The target was a carrier domain-containing protein from Bacteroidota.

Target sequence: MEQVKDKQFLLDYIKTEFLSNTEIEGFNEDTPLVSSRIMDSISTIQLVDFIEKEFEVEFFHHEVDQENLDSVNLMWEFIKSKKQ

Starting nanobody, numbered sequentially along the chain: QVQLVESGGGLVQAGGSLRLSCAASGRLSVSEVLAWFRQAPGKEREFVAAVLDFDETKYADSVKGRFTISRDNAKNTVFLQMNSLKPEDTAVYYCAAVILLSYDLRAEDAEYWGQGTQVTVSS

Computed backbone of the complex, before any changes:
């Protein structure tokens, strides 16, 4: 059975792949990632590539910003908006 | 397919300024950033400047403080403002779409290249 690709899947991926060397308390779907500088530009672009591939959505460069990417909740809302 | 077109090169005296532009046709992958490289006769292409997402910029040490890279809001055009030009800046300047794998933007990671524009700085 394929893994369910929901918000929790995205949250877990980010924690494992981008935050493994970061000591943060209480990481959750509202934790700021870009504005807090927890994720840098390269890590964020790598995450966007993952999102595009995994959720089959496309970003334009102007959509790569804090409004869409600063938390898992924001990322999830953006993903849902692209699938409408 | 993406095509990159540079313009703005020319001949200028030392201490002068030029502004280069690079227009991209087509959609760049989010993993690709537009960057400037240059190649002097008999030398390899070297990185000059790049604009990343979130308004982050990166410059070669040799041009810091003299060159400014910028991007328009559509992100399909980048500009290189070159001030305080030196004879050592003489080169063909290339726009490239580079796959962003590390902060060391390398020519071997470029997927697309422009044809180049000559910049000549006379002493």
């Amino acid at each position: 059975m394929e893994q369910v690709k929901d918000k929790q899947f995205l949250l877990d991926y980010i924690k494992t792949e981008f935050l493994s060397n970061t000591e943060i308390e209480g990481f959750n779907e509202d934790t700021p990632l870009v504005s807090s500088r927890i994720m840098d530009s390269i890590s964020t672009i790598q995450l966007v590539d993952f999102i595009e591939k995994e959720f089959e959505v496309e970003f334009f460069h102007h959509e790569v910003d804090q409004e869409n990417l600063d938390s898992v909740n924001l990322m999830w809302e953006f993903i849902k908006s692209k699938k409408q | 397919q993406v095509q990159l077109v540079e313009s703005g090169g020319g001949l200028v005296q030392a201490g002068g300024s030029l502004r280069l532009s690079c227009a991209a046709s087509g959609r760049l992958s989010v993993s690709e950033v537009l960057a400037w490289f240059r190649q002097a006769p008999g030398k390899e292409r070297e990185f000059v400047a790049a604009v990343l997402d979130f308004d982050e910029t990166k410059y070669a040490d040799s041009v810091k403080g003299r060159f400014t890279i910028s991007r328009d809001n559509a992100k399909n055009t980048v500009f290189l403002q070159m001030n305080s030009l030196k004879p050592e800046d003489t080169a063909v300047y290339y726009c490239a779409a580079v796959i962003l794998l590390s902060y060391d933007l390398r020519a071997e990671d470029a997927e697309y290249w422009g044809q180049g524009t000559q910049v000549t700085v006379s002493s």

Every structure and outcome described here was computed, and none was measured.

The first design, R27G+L100I+Y103E, altered CDR1 and CDR3. The binder's R27 had formed a salt bridge with target E52, L100 had rested against target I42, and Y103 had hydrogen-bonded to target D40 and the backbone of S41 and I42. The predicted effect was negative, and no reliable pose emerged. Losing the salt bridge or placing a carboxylate near D40 could each have contributed.

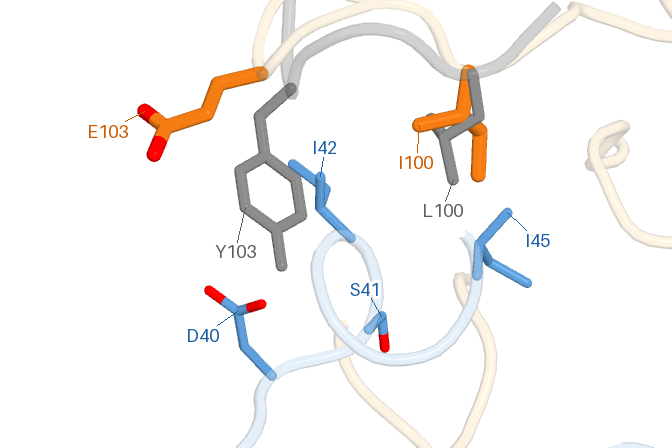
Y103E and L100I near target D40, S41, I42 and I45, with old side chains gray, new ones orange and target residues blue. Throughout, dashed lines are the polar contacts of just the one model drawn; only those that persist from model to model count as bonds in the text.

In CDR2, F54Y+E56Y replaced a phenylalanine lying against target V34, T44, V64, D65 and Q66, and a glutamate hydrogen-bonded to target S41. The design ranked lower than the starting baseline. Its placement was uncertain, so the contacts offered no explanation.

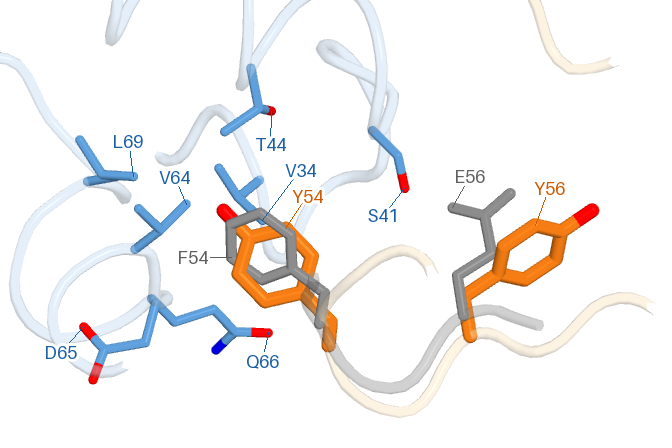
F54Y and E56Y with target V34, S41, T44 and V64 to Q66.

D53L+L101T removed a CDR2 aspartate that hydrogen-bonded to target H61 and touched V64, along with a CDR3 leucine that had no stable contact. The pair was predicted to strengthen binding greatly and became the baseline. L53 lay against target S41, T44, I45 and V64, and its backbone hydrogen-bonded to S41, while T101 only grazed I42. Binder L100 also reached target I45, although the R27 salt bridge was lost. A hydrocarbon side chain probably suited this largely nonpolar patch better than a carboxylate, which is costly to strip of water.

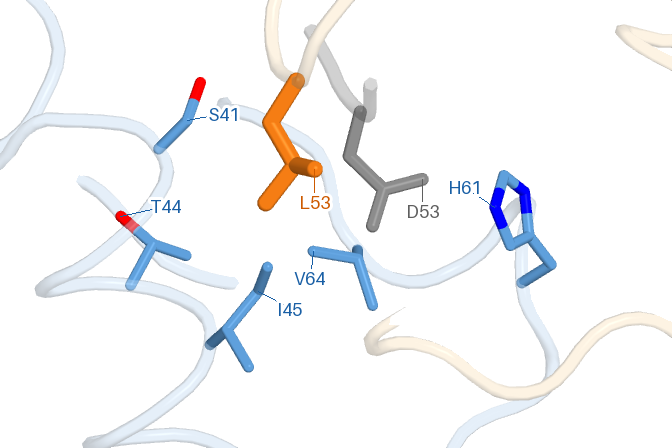
D53L among target S41, T44, I45, H61 and V64.

R27Y+L28H+L100Y+S102I followed. Binder R27 had been touching target F60 and L100 had covered S41, I42 and I45, while L28 and S102 had only brushed H61 and I42, respectively. The calculation strongly disfavored the design. Y27 met target H61, but Y100 no longer reached S41, and the unchanged Y103 lost its hydrogen bonds to the target backbone. Added bulk in CDR3 may have displaced that tyrosine.

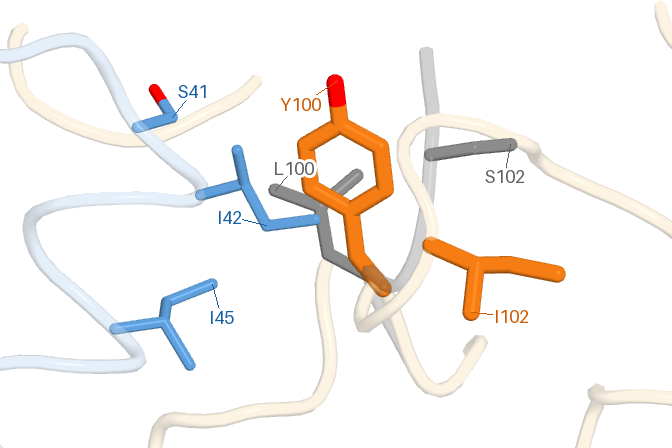
L100Y and S102I beside target S41, I42 and I45.

T101S+Y103N shortened a binder threonine at the edge of target I42 and the tyrosine that engaged D40, S41 and I42. This was predicted to be harmful. S101 made no lasting contact and N103 merely skimmed I42. Asparagine can form hydrogen bonds, but it probably lacked the reach and broad face of the ring.

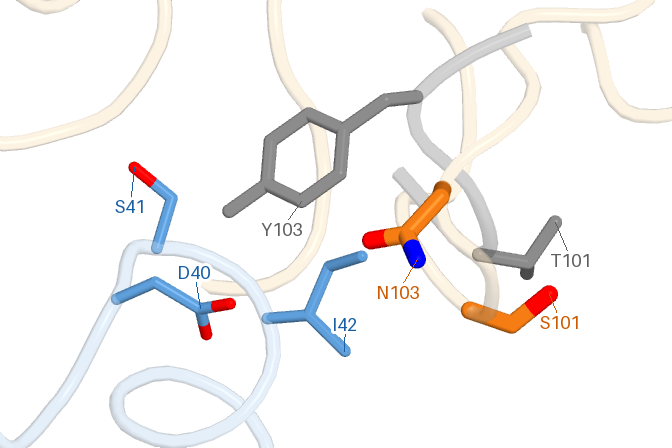
Y103N and T101S beside target D40, S41 and I42.

With F54Q+T101Y, the binder exchanged the ring resting on target V34, T44 and D65 and the threonine bordering I42. The design ranked far below the baseline. Q54 kept V34 and D65 but lost T44, and Y101 added no real contact. A flexible, polar amide was probably a poor substitute for the phenyl ring.

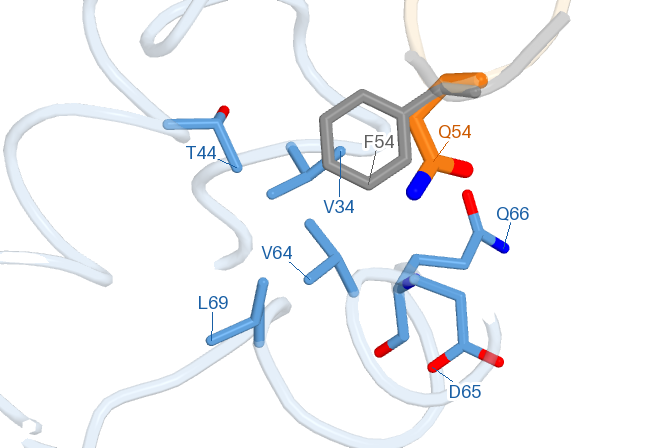
F54Q with target V34, T44, V64, D65, Q66 and L69.

L53I+L100I swapped two binder leucines for their isomer, one on target S41, T44, I45 and V64 and the other on S41, I42 and I45. The predicted effect was strongly negative. I53 kept the same neighbors but lost the backbone hydrogen bond to S41, I100 lost touch with S41, and Y103 gave up its bonds to D40 and the I42 backbone. Branching closer to the main chain may have disturbed the fit, even with size and hydrophobicity conserved.

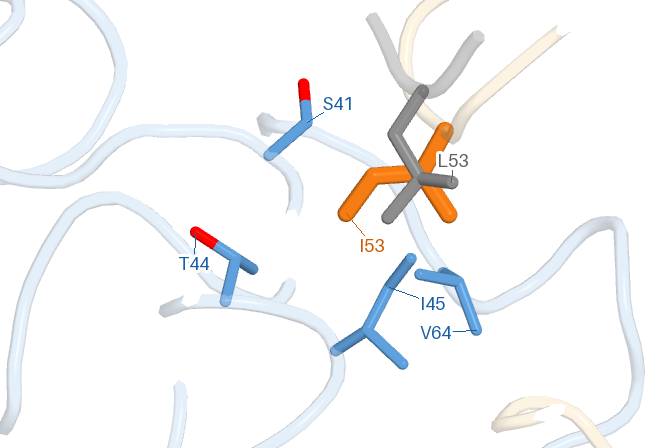
L53I against target S41, T44, I45 and V64.

R27L+L53P replaced the binder arginine on target F60 and the leucine whose backbone bonded to S41. Binding was predicted to weaken sharply. L27 found no stable partner, and P53 touched only S41 and I45, without the hydrogen bond. Proline's shorter reach and constrained backbone, which lacks an amide hydrogen, were plausible causes.

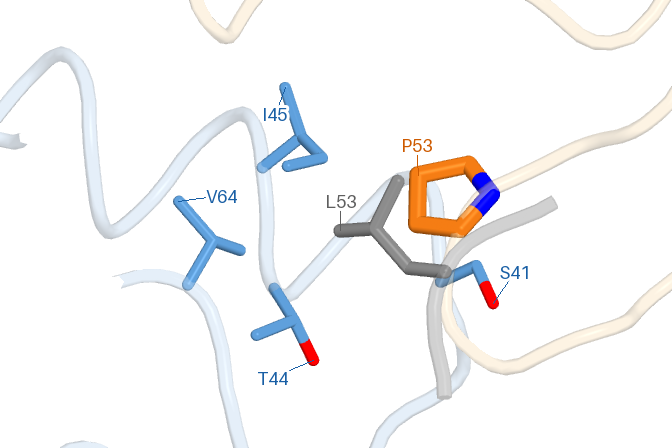
L53P with target S41, T44, I45 and V64.

K58L+S102T involved a CDR2 lysine with no persistent target contact and a CDR3 serine that grazed target I42. The calculation favored the pair, and it became the baseline. L58 stayed clear of the target and T102 remained marginal, so the contacts did not explain the gain.

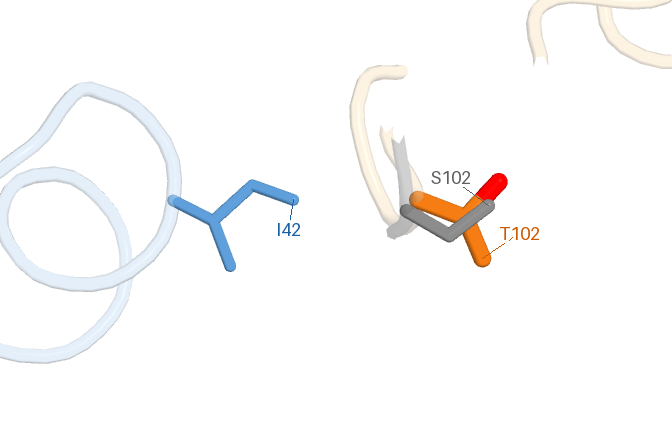
S102T next to target I42.

In S31A+L53F+A107P, the binder's S31 had lightly touched target I45, L53 had occupied the patch from S41 to V64, and A107 had made no steady contact. The design ranked higher and was carried forward. F53 preserved the backbone bond to S41 and the packing on S41, I45 and V64, trading T44 for H61. A31 and P107 added no contacts. The larger ring may have filled the site better, although an indirect effect of the other replacements remained possible.

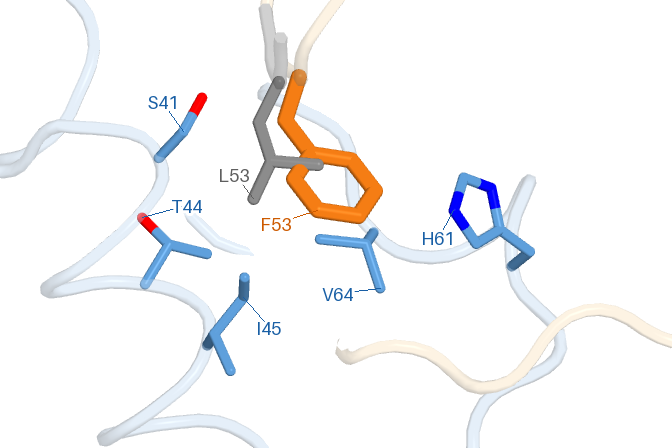
L53F among target S41, T44, I45, H61 and V64.

Next came R27S+V30I+A31S+E56R. In this baseline, binder R27 paired with target E58 and contacted F59 and F60, V30 lay on V48, F59 and V64, A31 brushed I45, and E56 hydrogen-bonded to S41. The set was predicted to be helpful and became the new baseline. S27 let go of the target, I30 retained only V48, and the restored S31 still brushed I45. R56 hydrogen-bonded to the backbone of target V34 and M39 and lay against R37. Arginine is a good donor to backbone carbonyls, and those bonds may have outweighed both the like charge of R37 and the lost CDR1 contacts.

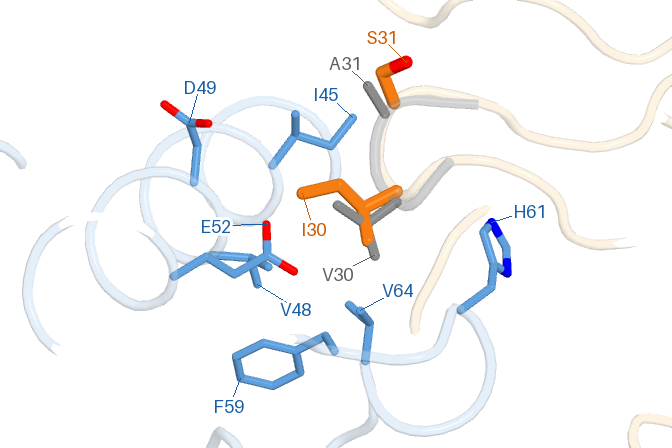
V30I and A31S near target I45, V48, F59, H61 and V64.

L52Y+F53Y changed a binder leucine at the fringe of target S41 and the ring on S41, I45, H61 and V64. The design ranked lower. Y52 remained peripheral, while Y53 kept the earlier contacts and added a hydrogen bond to H61, but neighboring F54 lost target L69. The new bond may not have repaid the cost of burying a hydroxyl, or Y52 may have crowded the loop.

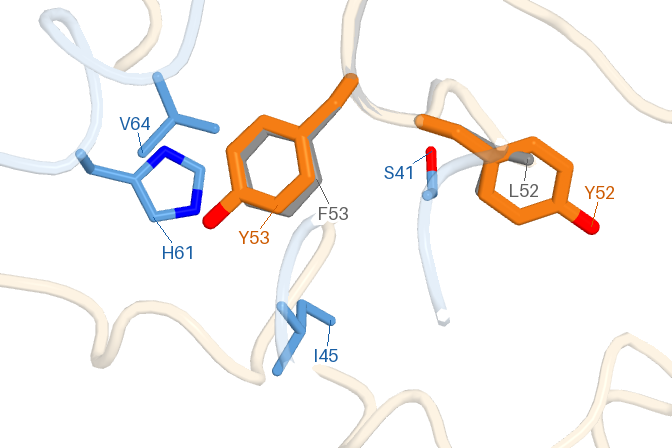
F53Y and L52Y with target S41, I45, H61 and V64.

L28F+F54L acted on the binder leucine against target H61 and the ring spanning V34, T44, D65, Q66 and L69. It was predicted to be very harmful. F28 still met H61, but L54 fell short of Q66 and L69, and F53 lost its packing on S41. Leucine was probably too small to cover the whole site.

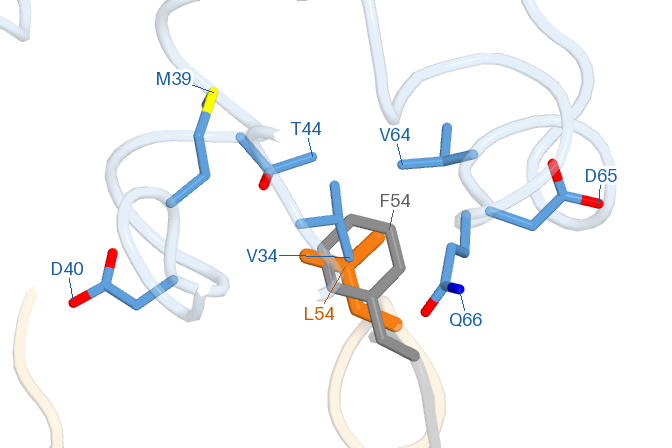
F54L with target V34, T44, V64, D65 and Q66.

L28I+R56L+T102N+Y103K replaced binder residues that contacted, in order, target H61, the V34 and M39 backbone, the edge of I42, and D40 through I42. The calculation disfavored it by a wide margin. I28 and N102 behaved like their predecessors, L56 lost hold of the target, and F53 lost its backbone bond to S41. K103 formed a salt bridge with D40, but an ion pair apparently could not make up for the combined losses.

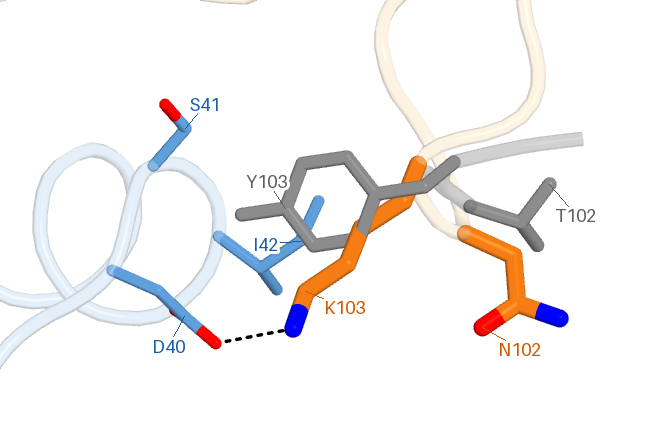
Y103K and T102N beside target D40, S41 and I42.

In L28I+S31G+E32Q+Y103E, the binder's L28 and the backbone of E32 had engaged target H61, S31 had grazed I45, and Y103 had held D40 through I42. The design ranked much lower. The CDR1 replacements preserved their contacts, whereas E103 only brushed D40 and S41, and the F53 backbone bond again disappeared. Loss of the ring, compounded by repulsion from D40, was the likeliest reason.

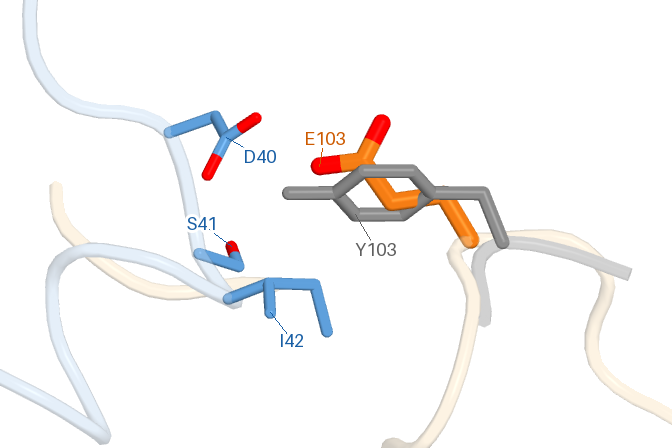
Y103E beside target D40, S41 and I42.

S31V+L52W enlarged two binder residues that had made only glancing contact, with target I45 and S41 respectively. The predicted effect was strongly negative, and the complex could not be modelled with confidence. These positions may have had little spare room despite their sparse contacts.

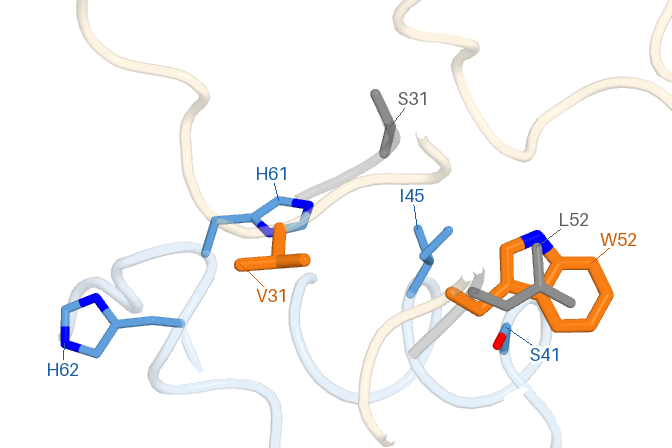
S31V and L52W laid onto the earlier design's pose, near target S41, I45, H61 and H62.

I30V+F53S+F54L trimmed the binder isoleucine on target V48 and both CDR2 rings, which together reached from V34 and I45 to H61 and L69. The design was predicted to weaken binding substantially. V30 touched F59 and V64, S53 kept only the backbone bond to S41, and L54 again missed Q66 and L69. That bond was probably insufficient without the nonpolar packing around it.

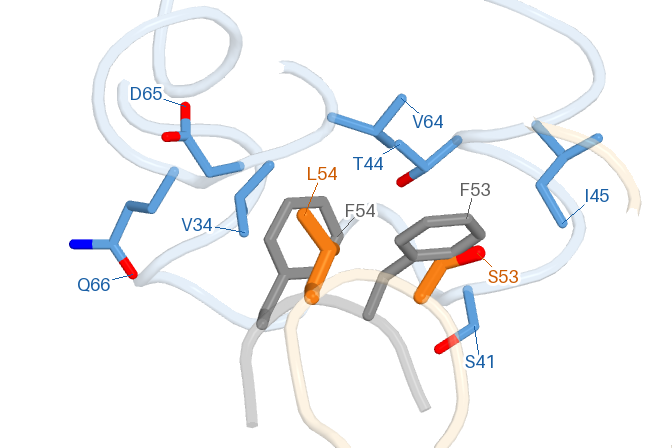
F54L and F53S with target V34, S41, T44, I45, V64 and Q66.

The best design was therefore the baseline reached with R27S+V30I+A31S+E56R. It ranked far above the start and had a confidently predicted interface. Its net replacements were R27S+V30I+D53F+E56R+K58L+L101T+S102T+A107P.

Final sequence: QVQLVESGGGLVQAGGSLRLSCAASGSLSISEVLAWFRQAPGKEREFVAAVLFFDRTLYADSVKGRFTISRDNAKNTVFLQMNSLKPEDTAVYYCAAVILTTYDLRPEDAEYWGQGTQVTVSS

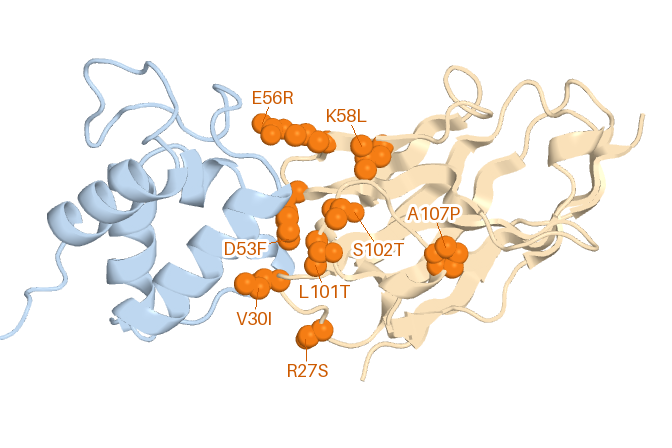
The whole final complex, with the target pale blue, the binder pale orange and side chains that differ from the start as orange spheres.

The predictions favored a binder that covered the target's nonpolar patches and hydrogen-bonded to its backbone, although no replacement was tested alone. In CDR2, they preferred phenylalanine at 53, against target I45, H61 and V64 with a backbone bond to S41, and phenylalanine at 54, extending from target V34 and T44 to Q66 and L69. Arginine at 56 supplied hydrogen bonds to the V34 and M39 backbone. In CDR3, they favored leucine at 100 on target I42 and I45, and tyrosine at 103 across D40, S41 and I42. CDR1 contributed aliphatic side chains at 28 and 30, on target H61 and V48, and a backbone bond from E32 to H61, while the R27 salt bridge proved dispensable in the model.

The calculations disfavored designs that shrank either CDR2 ring or added a hydroxyl to it, placed isoleucine or proline at binder position 53, enlarged residue 52, or replaced L100 or Y103. They generally rewarded close packing together with intact hydrogen bonds around target S41, and an added salt bridge did not rescue a design that gave these up.